# Substitutions in a minibinder against ubiquitin-conjugating enzyme E2 W

The target was a eukaryotic protein annotated as a probable ubiquitin-conjugating enzyme E2 W. Its binding site comprised a helical surface of serines and aliphatic residues, bordered by loops and the acidic C-terminal tail.

Target sequence: MTSRYAKRLQKELLDLKTNPPPCISITEGDNLDKWVIAVDGTEGSIYQGEHFKLQFKFSSGYPLDSPEVIFIGTPPIHPHIYSNGHICLSILYDNWSPALTVSSVCLSILSMLSGCTEKIRPTDDSKYVSRVLNKSPKEVRWMFHDDTV

Starting minibinder, 64 residues: SPSKKARKLMTFLEFAYALLKKMAKNNSKVLRKIYKKVIRKAMKVGGLSEKEVKKLIRKKFGIR

Co-folded model of the target and the binder:
Amino acid sequence: MTSRYAKRLQKELLDLKTNPPPCISITEGDNLDKWVIAVDGTEGSIYQGEHFKLQFKFSSGYPLDSPEVIFIGTPPIHPHIYSNGHICLSILYDNWSPALTVSSVCLSILSMLSGCTEKIRPTDDSKYVSRVLNKSPKEVRWMFHDDTV
Amino acid sequence: SPSKKARKLMTFLEFAYALLKKMAKNNSKVLRKIYKKVIRKAMKVGGLSEKEVKKLIRKKFGIR
Repeated sequence: MTSRYAKRLQKELLDLKTNPPPCISITEGDNLDKWVIAVDGTEGSIYQGEHFKLQFKFSSGYPLDSPEVIFIGTPPIHPHIYSNGHICLSILYDNWSPALTVSSVCLSILSMLSGCTEKIRPTDDSKYVSRVLNKSPKEVRWMFHDDTV
Repeated sequence: SPSKKARKLMTFLEFAYALLKKMAKNNSKVLRKIYKKVIRKAMKVGGLSEKEVKKLIRKKFGIR
């Protein structure tokens, strides 16, 4: 039974609705296994005035298992965000911790976006996208730089 | 532009404050690492020391 998992997600949902991080709002959260979160480009950033959507998918192992987190629709053009919406951010994979929440993940992604000065895709974007097709980014072996985010 | 830099700095201060509130509830290593990265970004944008950034957070958000 997933009652602890359900209680954790219900608490996080309430927190997101009542105390959202700046530029973050939950738009679809009635489902315990899939949420959609609106992400607005922050003032002063190169994404100011742009609107993005993050999808969080949770397994029954959450929060010990990381959520699958991707951009859907039109992903931000960023050196660590692929055109299929996959995100090269280590806390989503090898550096996940159960102490992280949807809210803290959103803050980390916003910080990555807000610190960006150049709108470019990863250099391997087309090769990556054709290699992974419909696979989850959690099935990918990522190489990270500790100071990139 | 100076106003763009000021808005960007304020954004990072807001992120830092949001992280401080989370760390007050659960002071984990991973949250501290994210917080430190946000502080470094604020330092770079503002041309400020870490001490100055932390002082601005305390002043702006009413932390003693």

The binder faced this site with its first two helices. All structures were modelled, and every statement about binding rests on a computed assessment of the interface, not on measurement.

## 1. F12I+I34F

The F12I+I34F mutant ranked far below the starting design. Binder F12 had rested against target S114, and binder I34 against target S108. The mutant could not be placed reliably on the target, so it remained unclear whether removing one ring or adding the other mattered more.

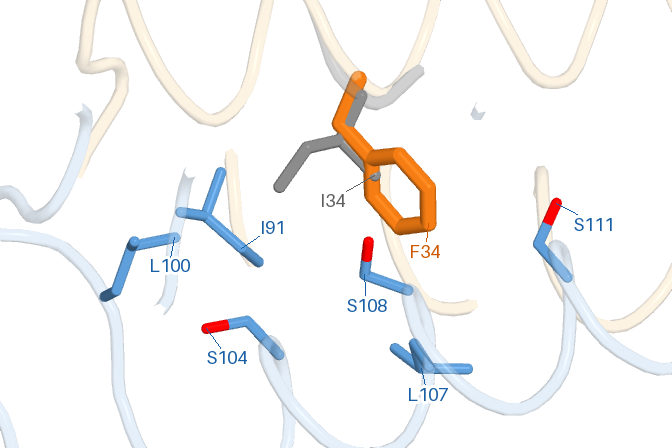
I34F, overlaid on the earlier pose near target L107, S108 and S111, with the old side chain gray, the new one orange and target residues blue. Dashes in these pictures mark polar contacts in a single prediction; some don't hold up in repeat predictions, and the text doesn't count them.

## 2. F15Y+A18P

F15Y+A18P was computed to be highly unfavorable and yielded no dependable complex. In the first helix, binder F15 had nestled among target P22, L107, L110 and S111, while binder A18 met target L107. A hydroxyl might suit this largely nonpolar patch poorly, and proline could have distorted the helix.

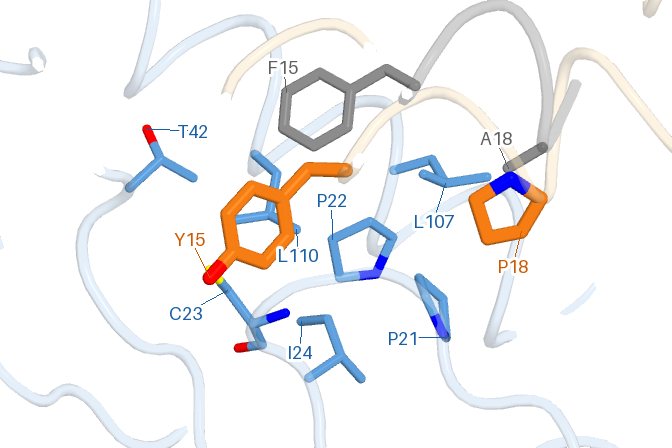
F15Y+A18P, superimposed on the earlier pose near target P22, L107 and L110.

## 3. F15N+K41L

With F15N+K41L, the ranking fell steeply and the binding mode became uncertain. Asparagine lacked the broad nonpolar surface of binder F15, and leucine could not reproduce the hydrogen bond from binder K41 to target S111. Either loss could have been responsible.

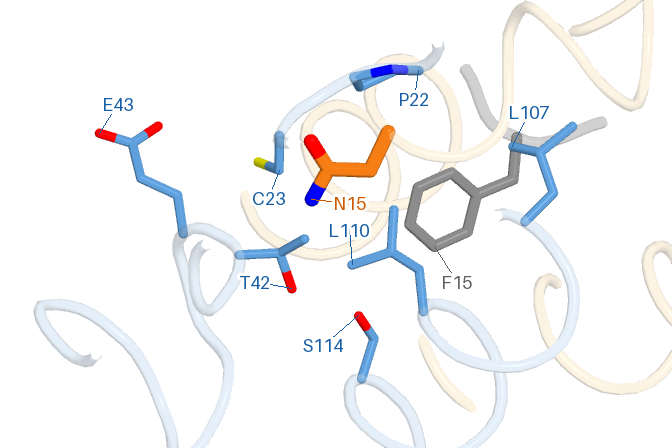
F15N, overlaid on the earlier pose beside target P22, L107 and L110.

## 4. E14S+N26Y

E14S+N26Y ranked much lower than the starting design. Binder position 14 only grazed target P22 with either side chain, and loop position 26 stayed at the fringe of target A99, the tyrosine also brushing T101. Binder K22 lost its hydrogen bond to target S103 and its contact with L107, but these modest changes did not clearly explain so large a drop.

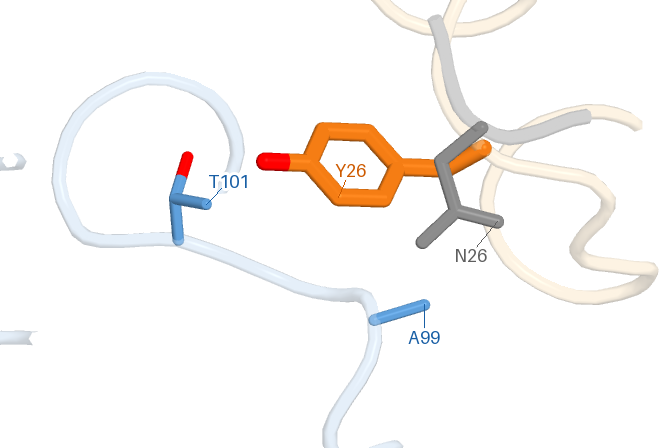
N26Y beside target A99 and T101.

## 5. A18E+K37E

The pair A18E+K37E was computed to be unfavorable. Binder E18 kept the contact with target L107 and reached P22, placing a charge against nonpolar groups. Binder K37 had donated a hydrogen bond to the backbone of target D146, whereas glutamate found no stable partner and may have been repelled by the acidic tail.

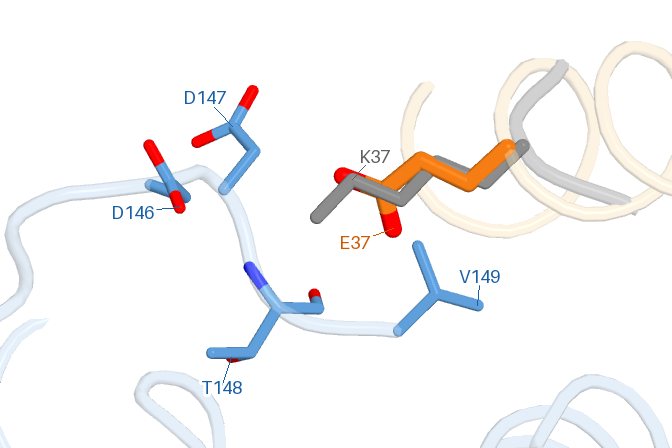
K37E near target D146, D147 and T148.

## 6. K8N+K41R

K8N+K41R ranked higher than the starting design and became the best design so far. Binder K8 had only skimmed the target, but asparagine lay against target G44 and hydrogen-bonded to the S114 backbone. Binder R41 retained the bond to target S111, packed against S111 and M112, and bonded to the D147 backbone. Binder F12 also gained contact with target S111.

Arginine's branched head group plausibly bridged helix and tail better than lysine, although the two contributions were not separated. Both substitutions were carried forward.

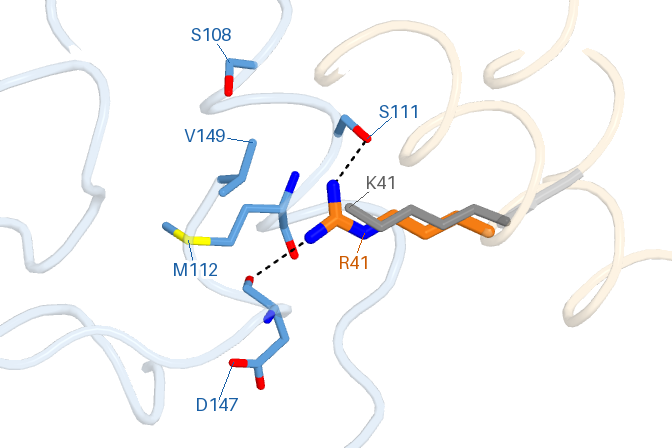
K41R among target S111, M112 and D147.

## 7. F12H+R41W

Against this new reference, F12H+R41W ranked far lower, and no credible pose emerged. Binder F12 had covered target S111, S114 and G115, and histidine offered a smaller, more polar ring. Tryptophan, bulky and rigid, was unlikely to reproduce the hydrogen bonds of binder R41 to target S111 and D147.

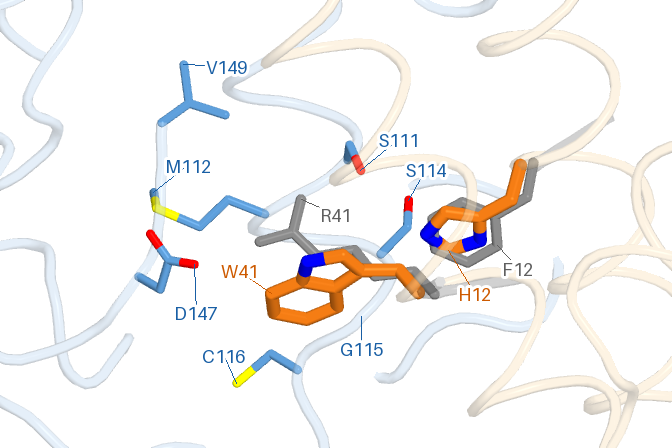
R41W and F12H with target S111, M112, S114, G115 and D147.

## 8. K22E+I34E

K22E+I34E was computed to be favorable, and both substitutions were retained in the best design so far. At binder position 22, a hydrogen bond to target T101 replaced lysine's contacts with S103, S104 and L107. At position 34, where isoleucine had simply rested on target S108, glutamate hydrogen-bonded to that serine and packed against I91.

Binder K25 also formed a salt bridge with target D15, and binder N26 settled against target A99. The hydroxyl-rich surface apparently suited carboxylates, though neither glutamate could be credited alone.

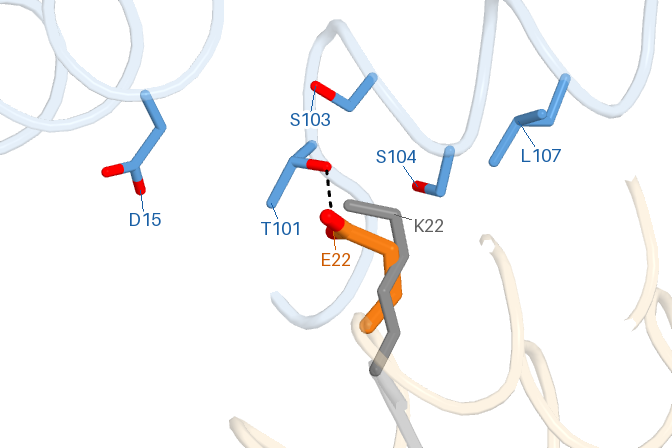
K22E near target T101, S103, S104 and L107.

## 9. E14L+F15Y

E14L+F15Y ranked well below the best design so far. Binder position 14 remained marginal to target P22. Binder Y15 kept most of phenylalanine's packing but lost target P22 and hydrogen-bonded to S114, while binder N8 lost its bond to the backbone of that serine. The hydroxyl may have shifted the ring from its seat, although the leucine could also have contributed.

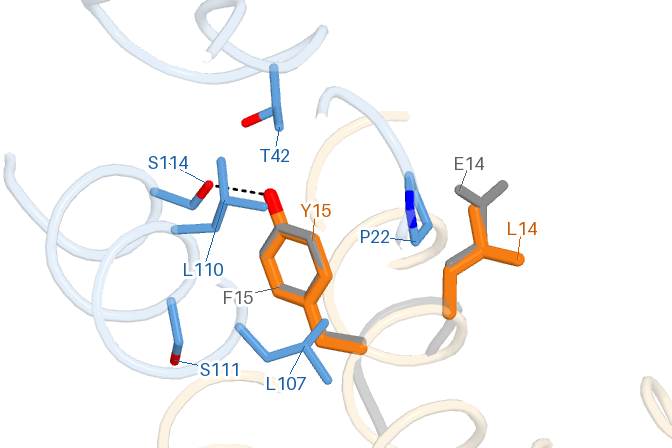
F15Y and E14L with target P22, L107, L110 and S114.

## 10. R7K+K25Y

R7K+K25Y left the ranking essentially unchanged and was not adopted. Binder K7 still lay against target E43 but lacked arginine's salt bridge. Binder Y25 gave up the salt bridge to target D15 and merely brushed target K11, while binder E22 gained a hydrogen bond to target S103. The ion pairs thus seemed dispensable, or their loss was offset.

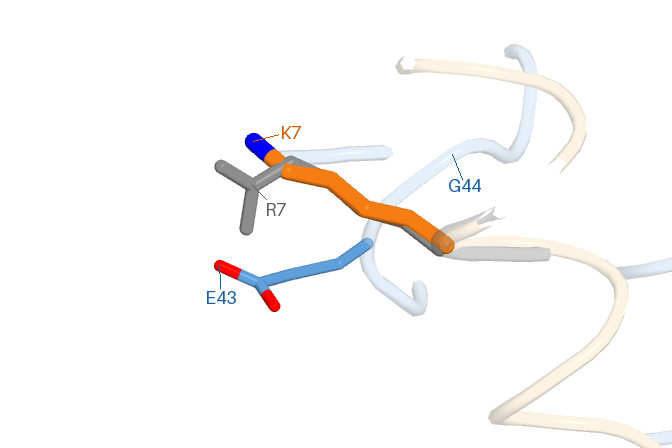
R7K beside target E43 and G44.

## 11. K25M+L31F

The calculation strongly disfavored K25M+L31F. Methionine at binder position 25 lost the salt bridge to target D15, while F31 pressed on target A99 and L100, which leucine had hardly reached. Binder F12 gained target G115, but binder T11 lost its bond to the target E43 backbone, and binder F15 lost target P22 and T42. Since the preceding mutant had tolerated losing the salt bridge, displacement of the first helix by the added bulk was a plausible cause.

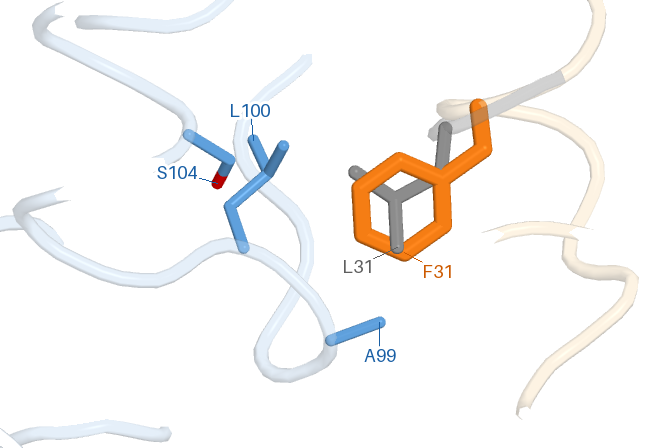
L31F near target A99, L100 and S104.

## 12. T11R+A18F

T11R+A18F ranked about level with the best design so far, which was kept. Binder R11 stayed on target T42 without threonine's bond to the E43 backbone. Binder F18 extended alanine's contact with target L107 to P21 and S103, and binder E14 met target P22. These gains may have balanced the loss of binder F15, E22 and K25 contacts with target T42, T101 and D15, respectively.

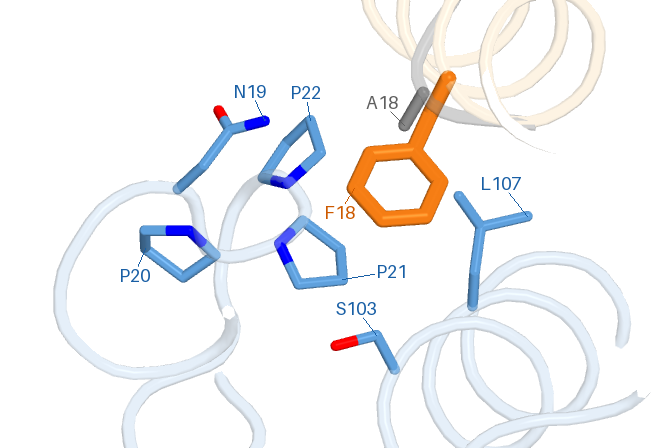
A18F among target P21, S103 and L107.

## 13. N8L+T11I

No appreciable change in rank followed N8L+T11I, and neither substitution was kept. Binder L8 lay against target G44 and S45, and binder I11 against target T42, but the backbone hydrogen bonds to target S114 and E43 disappeared. Binder L31 gained target A99 and L100, while binder F12 lost target S111. Nonpolar packing could apparently stand in for those bonds.

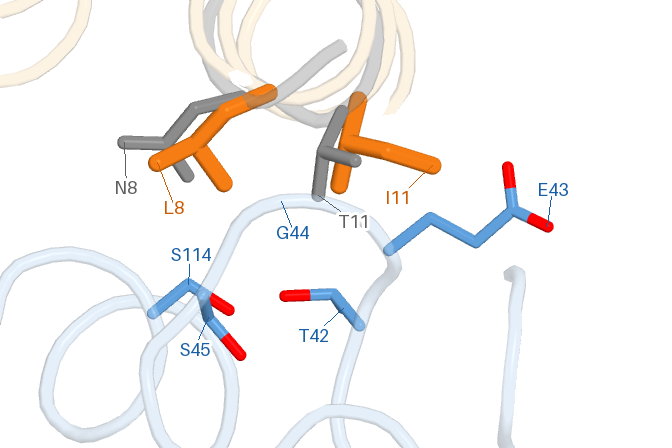
N8L and T11I beside target T42, E43, G44, S45 and S114.

## 14. N8I+L19K

N8I+L19K ranked much lower, with no reliable placement on the target. Isoleucine could not supply the side-chain bond from binder N8 to target S114, but the preceding mutant had managed without it. Suspicion therefore fell more on lysine, which put a charge where binder L19 had met hydrophobic target L107.

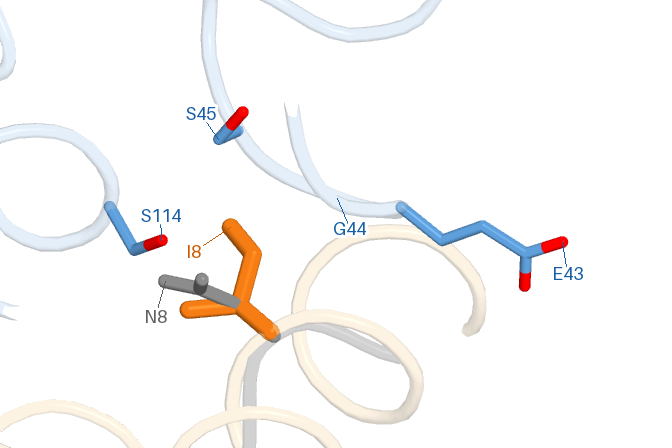
N8I, superimposed on the earlier pose near target G44, S45 and S114.

## 15. N8E+L19F

The computed effect of N8E+L19F was unfavorable. Binder E8 remained against target G44 but lost the bond to the S114 backbone, and it brought a negative charge near target E43. Binder F19 kept target L107 and added S108, while binder F12 lost target S111. Either charge repulsion or crowding by the ring might have explained the decline.

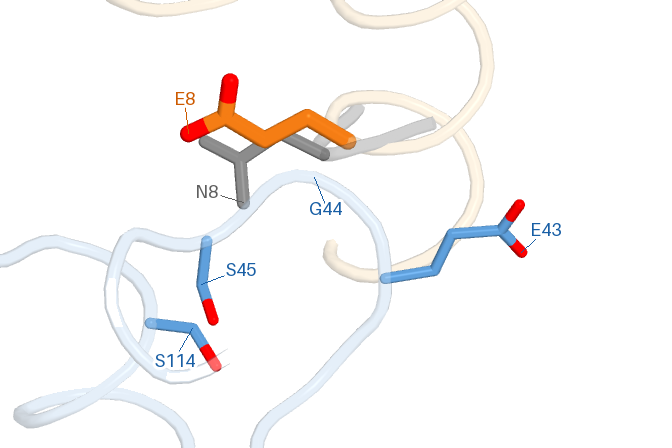
N8E near target E43, G44 and S114.

## 16. E22R+K37P

E22R+K37P fell far down the ranking and produced no trustworthy complex. Arginine reversed the charge of binder E22, the partner of target T101, although lysine had been accommodated there earlier. Proline removed the bond from binder K37 to the target D147 backbone and probably disrupted the second helix.

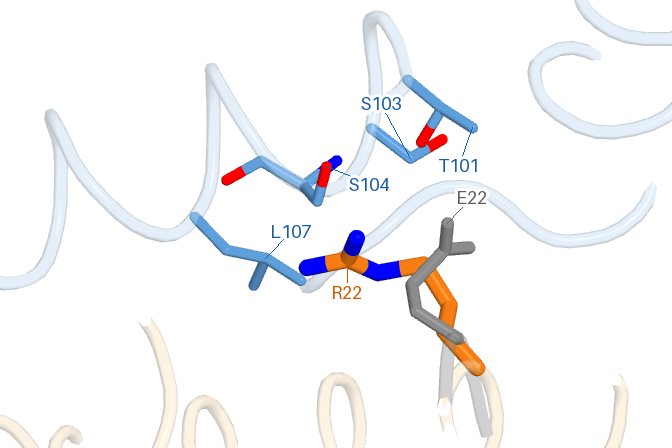
E22R, overlaid on the earlier pose near target T101, S103 and S104.

## The final design and the preferences of the site

The best design overall carried K8N+K22E+I34E+K41R. It ranked far above the start, and its interface was predicted with confidence.

Final sequence: SPSKKARNLMTFLEFAYALLKEMAKNNSKVLRKEYKKVIRRAMKVGGLSEKEVKKLIRKKFGIR

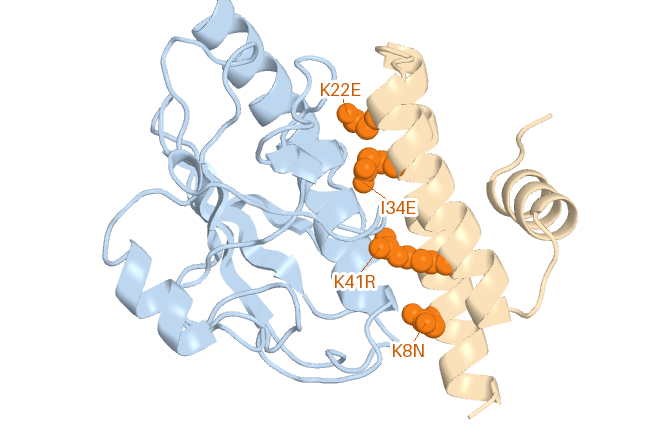
The final complex, with the target pale blue, the binder pale orange and side chains differing from the start as orange spheres.

Because substitutions came in pairs, preferences at single positions were inferred. The predictions favored a nonpolar center on the first helix: binder F15 against target P22, T42, L107, L110 and S111, binder F12 over target S111 and S114, and binder L19 on target L107. Binder V30 added packing against target S97 and L100.

Around this center they favored hydrogen-bonding side chains, with binder E22 at target T101 and binder E34 at target S108. Basic residues suited the tail, where binder K37 and R41 reached the backbones of target D147 and T148 in the final model, R41 also bonding to target S111. Binder positions 7, 8, 11, 18 and 25 accepted some alternatives.

The predictions argued against replacing either central phenylalanine, even with tyrosine at binder position 15, and against proline within the helices. Mutants with charge at binder positions 18 or 19, an acid at 8 or 37, a ring at 19, 26, 31 or 34, or a hydrophobic residue at 41 also ranked lower.